Engineer: Which surface of the target, a PqqD family protein from Cytophagales, does this nanobody cover?

Analyst: A strand, the loop after it and neighbouring helices, where hydrophobic side chains lie among charged ones. Every structure and binding effect here is computed, not measured.

Engineer: The target sequence is: MFNIFKKKPKEVPPFHELEKSEQKDQFFKRLSQWDWLDSDTIHVIDRNAPRMITMDPWPQLVFLSAKGQITISEFVYEMVGKYGRSQTVPEELDVIVLDTIDRLINEGLIALLNEQEVLPYYIDLPTSMQEKEKAERLMIRDNFLKK

The starting nanobody is: QVQLVESGGGPVEAGGSLRLSCAASGRTFGISIIAWFRQAPGKEREFLSVLWIFIGKESIADSVKGRFTMSRDPAKITVYLQMNGLKPEDTAVYYCAARKWYIGMFYDGGVPKFDWGQGTQVTVSS

The predicted pose of the binder on its target:
Amino acid sequence: MFNIFKKKPKEVPPFHELEKSEQKDQFFKRLSQWDWLDSDTIHVIDRNAPRMITMDPWPQLVFLSAKGQITISEFVYEMVGKYGRSQTVPEELDVIVLDTIDRLINEGLIALLNEQEVLPYYIDLPTSMQEKEKAERLMIRDNFLKK
Amino acid sequence: QVQLVESGGGPVEAGGSLRLSCAASGRTFGISIIAWFRQAPGKEREFLSVLWIFIGKESIADSVKGRFTMSRDPAKITVYLQMNGLKPEDTAVYYCAARKWYIGMFYDGGVPKFDWGQGTQVTVSS
């Protein structure tokens, strides 16, 4: 009989650490304003100290994906979908995502949520694309800026 | 803490091909970038290619685009550099380098340190 498997399917790791994680169904959102430093790199404004943070492209991707709209589990599987058929999905992708999220939380750059949230205007857009007075008004409304 | 071993170098005639391998071992968790460089005698180290593992993105330097391609072993942290149409000016020691991802505390332009292999010699005869 005709066999329909003519292409090797993309291998998806079992992601055991994701399945065990109590955080897997939590959403995640960024907490800091940010802007493009150049065409490929952002900088993040650390509200806890007068400093700006740069980061490697991987944690940058995680930070920029932290819009409060998807869970950690959904993010892991979205990343699987970004690998082409000729590319290997790392077996440790779930562990790396969990570790990266934990590190960003420890730096005060993202937070976990039990429900979806829409990012505030002044967190969602890069600062250079914001209307200055609108952003300041909303930050005051939300008590985001310190006096 | 991470050991990188290059292999596959050697003598080759102009127009020929070689495939270099870079195998990582040791504490490899969190390696996010694997890259190839080369250094010809008396010259500065030259970037050739990079793979961002967790993003699934790669880049090749313009100087070798079309002749060199990068690939990886699906089952392990091993990357390859396929070199075609080799020229005498490609003669160099070829290095792989890897580093883990980072989050910087301050914007200062600092460059994270790579772990480097010992290199493999490629010699292209005319």
């Amino acid at each position: 009989m005709f066999n329909i498997f003519k292409k090797k399917p993309k291998e998806v790791p079992p992601f055991h650490e994701l399945e065990k994680s109590e955080q897997k169904d939590q959403f995640f959102k960024r907490l800091s304003q940010w802007d493009w430093l150049d065409s490929d790199t952002i900088h993040v404004i650390d509200r806890n100290a007068p400093r700006m943070i740069t980061m490697d492209p991987w944690p940058q991707l995680v930070f920029l994906s932290a819009k409060g709209q998807i869970t950690i589990s959904e993010f892991v599987y979205e990343m699987v979908g970004k690998y082409g058929r000729s590319q290997t999905v790392p077996e440790e992708l779930d562990v790396i995502v969990l570790d990266t999220i934990d590190r960003l939380i420890n730096e005060g750059l993202i937070a976990l949520l039990n429900e979806q949230e829409v990012l505030p205007y002044y967190i969602d857009l890069p600062t250079s694309m914001q209307e200055k007075e609108k952003a300041e008004r909303l930050m005051i409304r939300d008590n985001f800026l310190k006096k | 803490q991470v050991q990188l071993v290059e292999s596959g170098g050697g003598p080759v005639e102009a127009g020929g091909s070689l495939r270099l391998s870079c195998a990582a071992s040791g504490r490899t968790f969190g390696i996010s970038i694997i890259a190839w460089f080369r250094q010809a005698p008396g010259k500065e180290r030259e970037f050739l290619s990079v793979l961002w593992i967790f993003i699934g993105k790669e880049s090749i330097a313009d100087s070798v685009k079309g002749r060199f391609t990068m690939s990886r072993d699906p089952a392990k942290i091993t990357v390859y550099l396929q070199m075609n149409g080799l020229k005498p000016e490609d003669t160099a020691v070829y290095y792989c380098a890897a580093r883990k991802w980072y989050i910087g505390m301050f914007y200062d332009g600092g460059v994270p340190k790579f772990d480097w292999g010992q290199g493999t010699q490629v010699t292209v005869s005319s």

Numbering is sequential along each chain, not by an antibody scheme. What is your verdict on Gly30Arg with Ser32Ala, in CDR1: help, hindrance or neither?

Analyst: A predicted hindrance. Arg30 forms a salt bridge with target Asp99, but Ala32 lacks the hydroxyl that bonded to target Asp56, and binder Phe54 loses packing on target Trp58 and Glu92. The starting nanobody remains the working design.

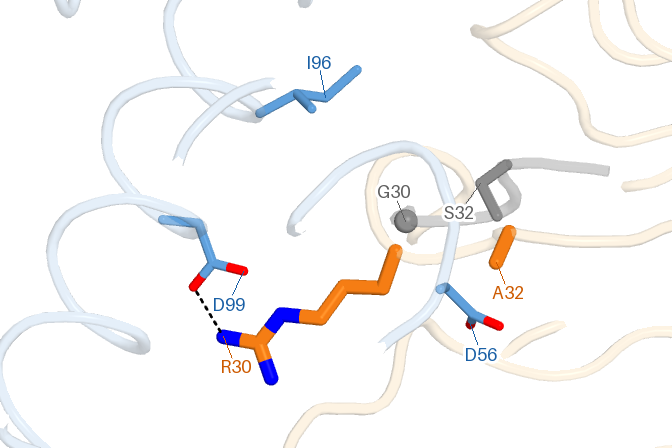
Gly30Arg and Ser32Ala near target Asp56, Ile96 and Asp99, with old side chains gray, new ones orange and target residues blue. Dashes in these pictures mark polar contacts in a single prediction; the text follows the consensus of the predictions, so the two can differ.

Engineer: How does Arg99His, in CDR3, affect complex formation?

Analyst: It is predicted to be disfavoured. Arg99 makes a salt bridge with target Asp56, which the shorter, mostly neutral histidine probably cannot replace. The mutant has no reliable placement, so arginine stays.

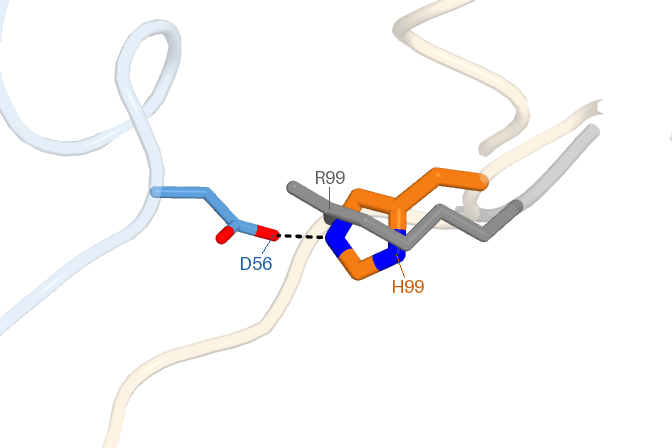
Arg99His beside target Asp56.

Engineer: Does the mutant with Phe29Arg in CDR1 and Gly104Tyr in CDR3 gain or lose affinity?

Analyst: It gains predicted affinity, and both edits enter the working design. Tyr104 keeps glycine's backbone hydrogen bond to target Thr54, adds packing on Thr54, Met55 and Asp56, and hydrogen-bonds to Asp56. Arg29 retains target Val95 but gives up Ile96 and Asp99. The tyrosine plausibly fills unused space, though neither edit is isolated.

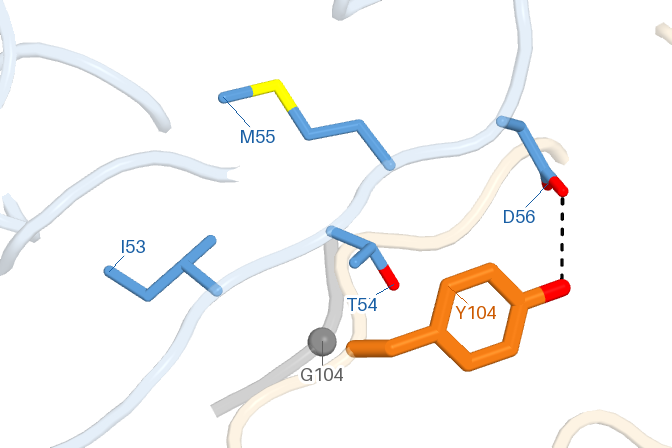
Gly104Tyr beside target Ile53, Thr54, Met55 and Asp56.

Engineer: Is Phe54Leu in CDR2 with Ile103Val in CDR3 a help or a hindrance?

Analyst: A hindrance, by prediction. Leu54 still meets target Trp58 and Ile96 but misses Pro90, while Val103 keeps target Met55 and Pro59 but loses Arg103. Both smaller side chains seem to fall short, and neither is kept.

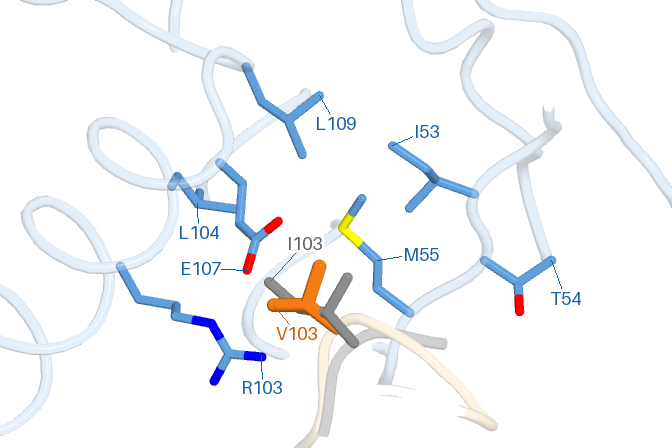
Ile103Val among target Ile53, Thr54, Met55, Arg103, Leu104, Glu107 and Leu109.

Engineer: Predict the effect of Trp101Leu, in CDR3, on complex formation.

Analyst: It is predicted to be strongly disfavoured. Trp101 rests against target Trp58, Pro59, Thr100 and Arg103, and leucine probably cannot cover what the broad indole does. No dependable arrangement emerges, so tryptophan stays.

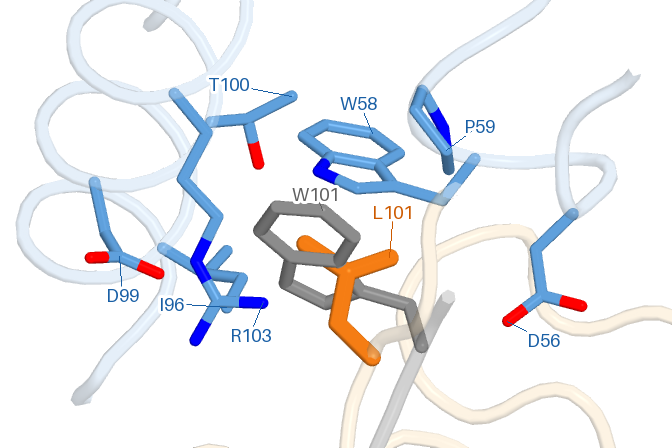
Trp101Leu among target Asp56, Trp58, Pro59, Ile96, Asp99, Thr100 and Arg103.

Engineer: Does Ile55Leu, in CDR2, gain or lose affinity?

Analyst: It gains in the prediction and joins the working design. Leucine keeps isoleucine's contacts with target Pro57 and Trp58 and also reaches Leu61. Branching farther from the backbone seems to suit this hydrophobic patch. Next door, the binder's Gly56 backbone bonds to target Gln87.

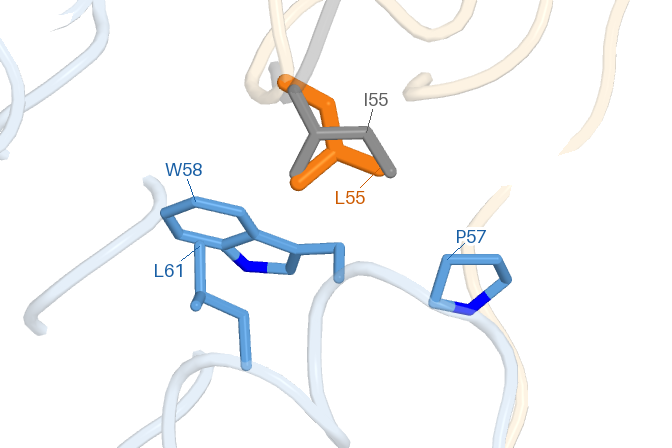
Ile55Leu beside target Pro57, Trp58 and Leu61.

Engineer: What is your verdict on Trp101Val?

Analyst: A large predicted hindrance. Valine still touches target Trp58, Pro59 and Ile96, but loses the packing on Thr100 and Arg103, despite a backbone hydrogen bond to the latter. The salt bridge that binder Arg29 now makes with target Asp99 also goes. Hydrophobicity without size appears insufficient, so the edit is dropped.

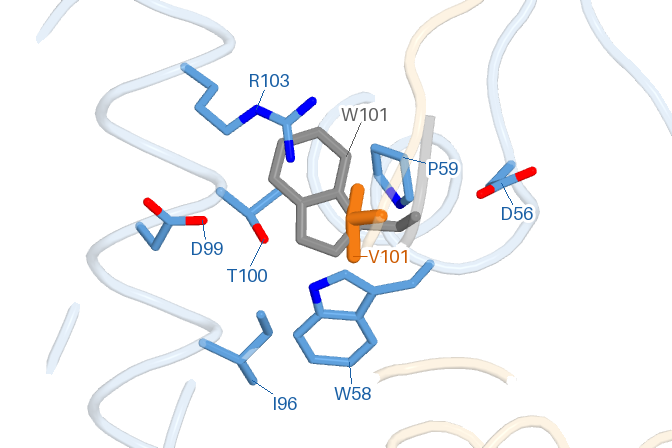
Trp101Val among target Asp56, Trp58, Pro59, Ile96, Asp99, Thr100 and Arg103.

Engineer: What do Ile53Phe and Leu55Trp, both in CDR2, do to complex formation?

Analyst: They are predicted to disfavour it heavily, and are discarded. Ile53 lies against target Pro90, and Leu55 against target Pro57, Trp58 and Leu61. The larger rings may crowd these spots, but the mutant's position is too uncertain to tell.

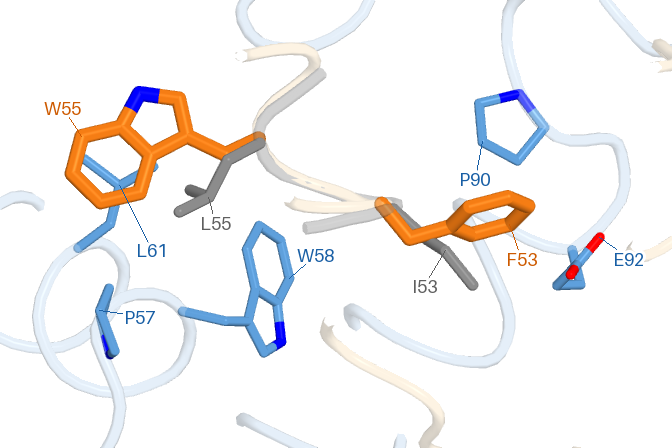
Leu55Trp and Ile53Phe near target Pro57, Trp58, Leu61, Pro90 and Glu92.

Engineer: Is affinity gained or lost with Ile33Leu in CDR1 plus Leu55Lys?

Analyst: Much is lost, by prediction, so neither stays. Ile33 only grazes target Asp56, whereas Lys55 would bring a charge to leucine's hydrophobic patch. That makes lysine the likelier cause, but the edits come together and yield no trustworthy structure.

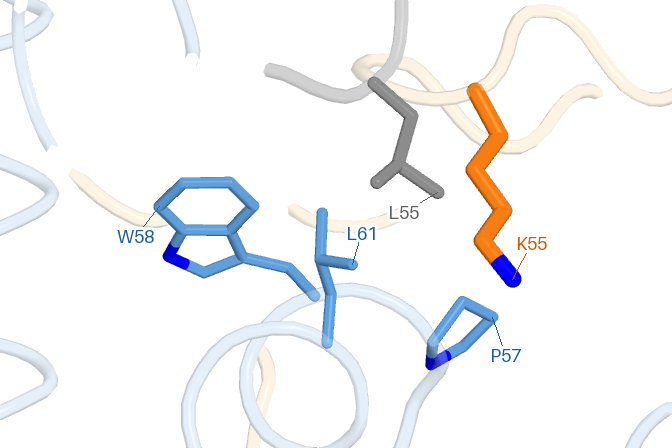
Leu55Lys beside target Pro57, Trp58 and Leu61.

Engineer: Does Arg29Lys with Trp101Val help or hinder?

Analyst: It is predicted to hinder greatly, and is set aside. The edits replace both the arginine paired with target Asp99 and the indole against target Trp58 and Pro59, leaving no convincing placement. Valine alone is already very costly, so lysine's share is unclear.

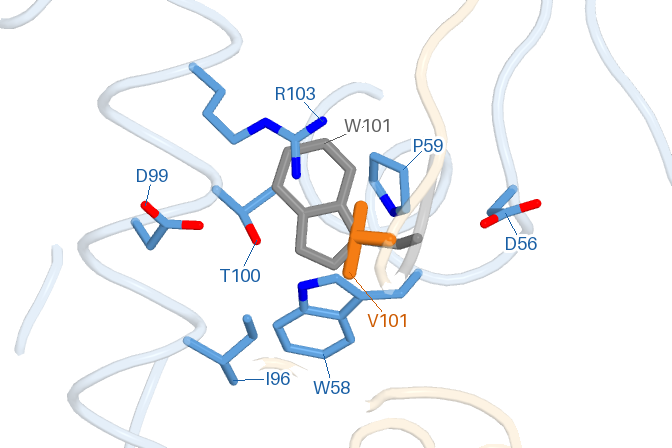
Trp101Val near target Asp56, Trp58, Pro59, Ile96, Asp99, Thr100 and Arg103.

Engineer: How does Phe54Leu alone affect complex formation?

Analyst: It is predicted to be disfavoured. Leucine preserves the backbone hydrogen bond to target Tyr83 and packing on Trp58 and Ile96, but loses Pro90, Glu92 and Leu93. Binder Arg29 also switches from target Asp99 to Glu92. The ring seems needed to span this pocket, and it stays.

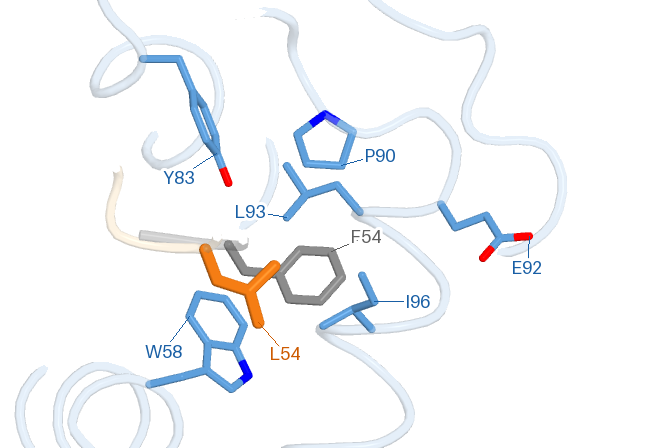
Phe54Leu among target Trp58, Tyr83, Pro90, Glu92, Leu93 and Ile96.

Engineer: Does Gly30Arg by itself gain or lose affinity?

Analyst: It loses predicted affinity, so glycine stays. Where glycine just brushes target Ile96, arginine bridges to Asp99, but binder Phe106 loses its backbone hydrogen bond to target Met52. The contacts don't fully explain the loss. Glycine's flexibility may matter, since both mutants carrying Arg30 fall behind.

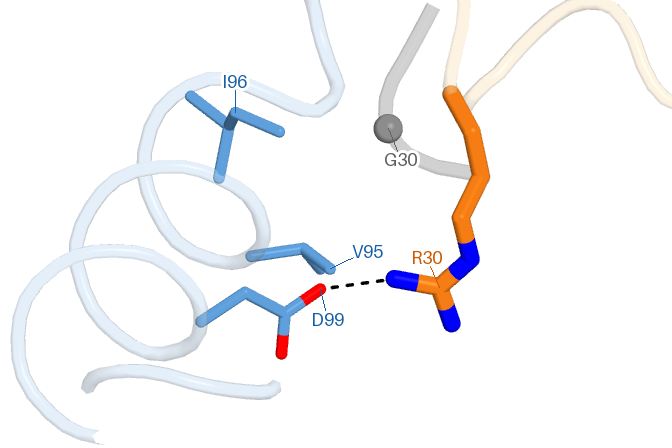
Gly30Arg near target Val95, Ile96 and Asp99.

Engineer: Your verdict on Ile103Leu with Tyr107Phe, both in CDR3?

Analyst: A predicted help, and both join the working design. Leu103 keeps target Met55, Pro59 and Arg103 and adds Leu104, while binder Trp101 gains a hydrogen bond to target Thr100. Phe107 gives up tyrosine's hydrogen bond to the target's Pro50 backbone and its packing on Pro50 and Arg51. Leucine's fit may outweigh that loss, though the pair shares the credit.

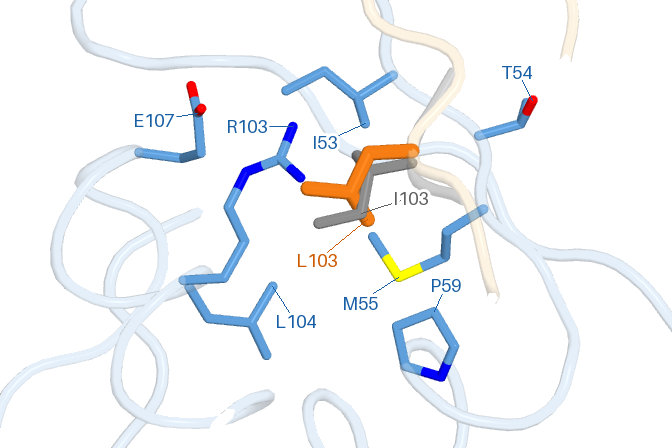
Ile103Leu among target Ile53, Thr54, Met55, Pro59, Arg103, Leu104 and Glu107.

Engineer: What do you predict for complex formation with Arg29Lys alone?

Analyst: It is expected to be disfavoured. Arginine packs on target Val95 and pairs with Asp99, whereas lysine only skims Glu92 and Val95. The charge is unchanged, so arginine's reach and broad guanidinium group probably matter. Arginine stays.

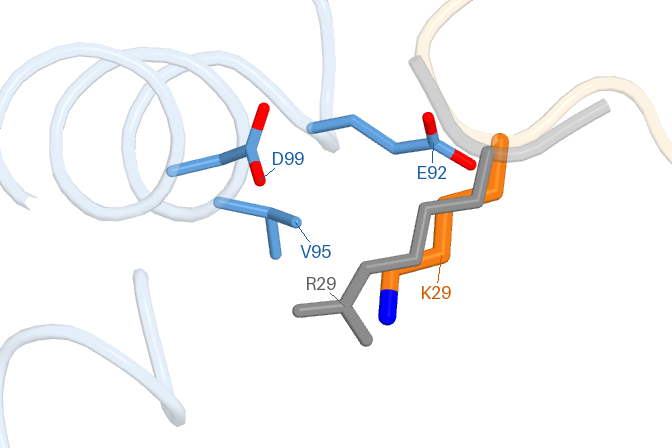
Arg29Lys near target Glu92, Val95 and Asp99.

Engineer: Does Phe54Leu with Trp101Val gain or lose affinity?

Analyst: It loses a great deal in the prediction and is not kept. Both original rings pack on target Trp58 and Ile96, so shrinking them together probably hollows out the interface. The mutant cannot be positioned with any assurance.

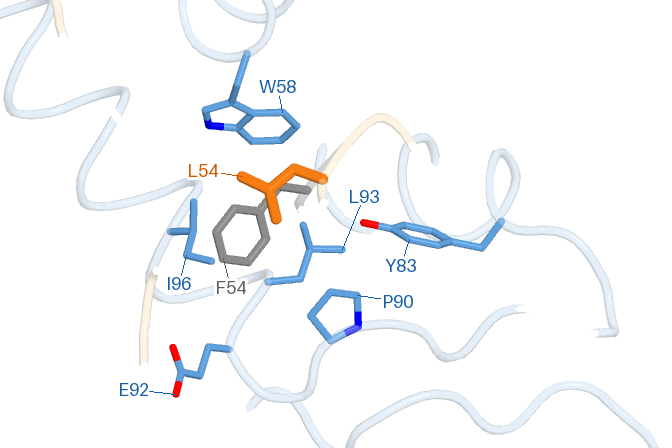
Phe54Leu near target Trp58, Tyr83, Pro90, Glu92, Leu93 and Ile96.

Engineer: Help or hindrance: Trp101Val with Met105Pro, in CDR3?

Analyst: A major predicted hindrance, so both are dropped. Val101 retains only target Trp58 and Pro59. Met105 packs on target Arg51, Ile53 and Glu107, whereas proline merely brushes the strand. Binder Tyr104 also loses packing and its bond to target Asp56. Proline may distort the loop, but valine alone could account for the setback.

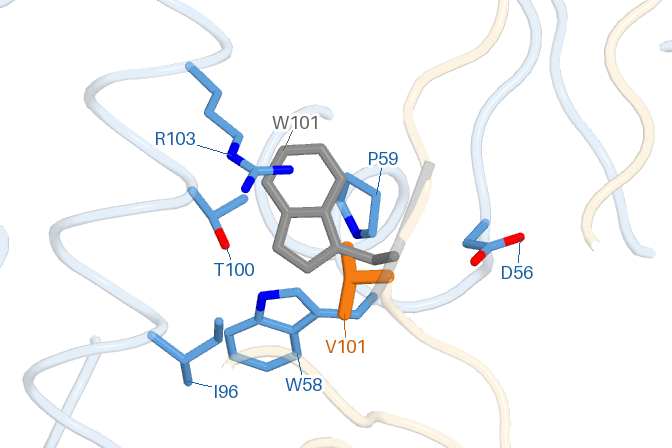
Trp101Val among target Asp56, Trp58, Pro59, Ile96, Thr100 and Arg103.

Engineer: How does Phe54Leu affect complex formation in the current working design?

Analyst: It is predicted to be strongly disfavoured, so phenylalanine stays. Target Pro90, Glu92 and Leu93 are again lost, and binder Arg29 again leaves target Asp99. Binder Trp101 also loses target Ile96 and its bond to Thr100, suggesting that the two rings support each other's fit.

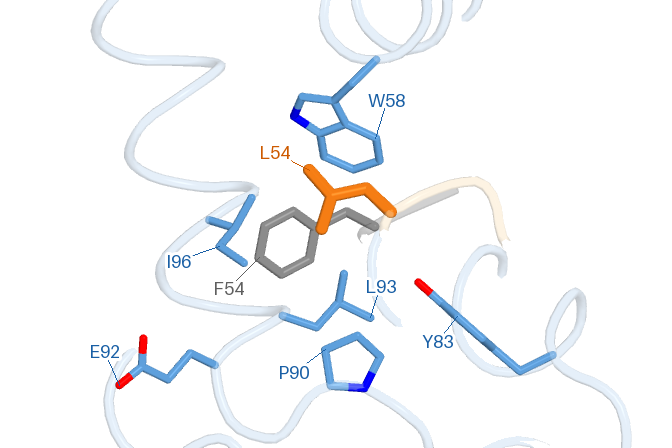
Phe54Leu beside target Trp58, Tyr83, Pro90, Glu92, Leu93 and Ile96.

Engineer: Does Phe54Leu with Lys100Pro, in CDR3, gain or lose affinity?

Analyst: It loses predicted affinity, and neither edit is kept. Leu54 gives up the same pocket contacts, while binder position 100 hardly meets target Asp56 as either lysine or proline. The loss is milder than with Phe54Leu alone, which the contacts don't clearly explain.

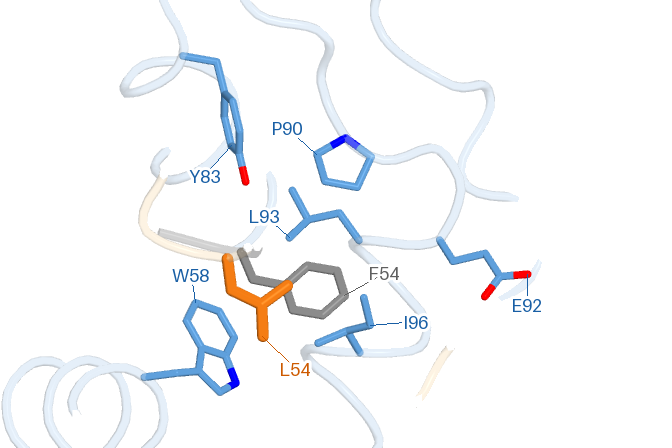
Phe54Leu surrounded by target Trp58, Tyr83, Pro90, Glu92, Leu93 and Ile96.

Engineer: Which design comes out best overall?

Analyst: The one carrying Phe29Arg, Ile55Leu, Ile103Leu, Gly104Tyr and Tyr107Phe. Its predicted binding is far better than the starting nanobody's, though the modelled interface is only moderately certain.

Its sequence is: QVQLVESGGGPVEAGGSLRLSCAASGRTRGISIIAWFRQAPGKEREFLSVLWIFLGKESIADSVKGRFTMSRDPAKITVYLQMNGLKPEDTAVYYCAARKWYLYMFFDGGVPKFDWGQGTQVTVSS

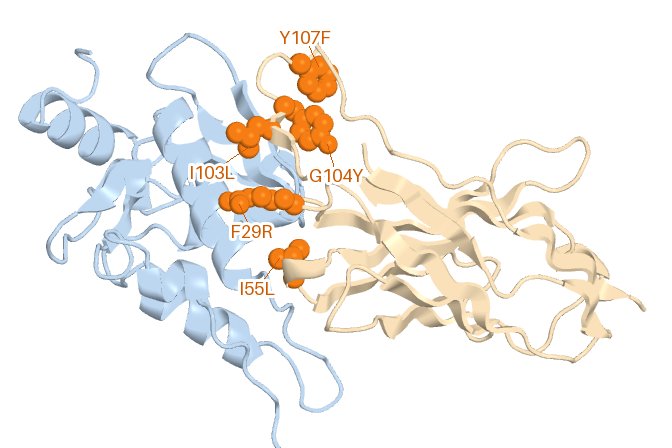
The whole final complex, with the target pale blue, the binder pale orange and side chains that differ from the start as orange spheres.

Engineer: What does this target want from a binder?

Analyst: The predictions favour large aromatics around target Trp58: binder Phe54 reaching toward Pro90 and Leu93, and binder Trp101 spanning Pro59, Thr100 and Arg103. They favour leucine at binder position 55, against target Leu61, and arginines at 29 and 99, paired with target Asp99 and Asp56 respectively. Binder Tyr104 along the target's strand and Leu103 against target Leu104 also look suitable, though each arrives with another edit.

They argue against shrinking either aromatic anchor, replacing Arg29 with lysine or Arg99 with histidine, and putting arginine at 30 despite its salt bridge. Less certainly, they discourage bulk or charge at binder position 55.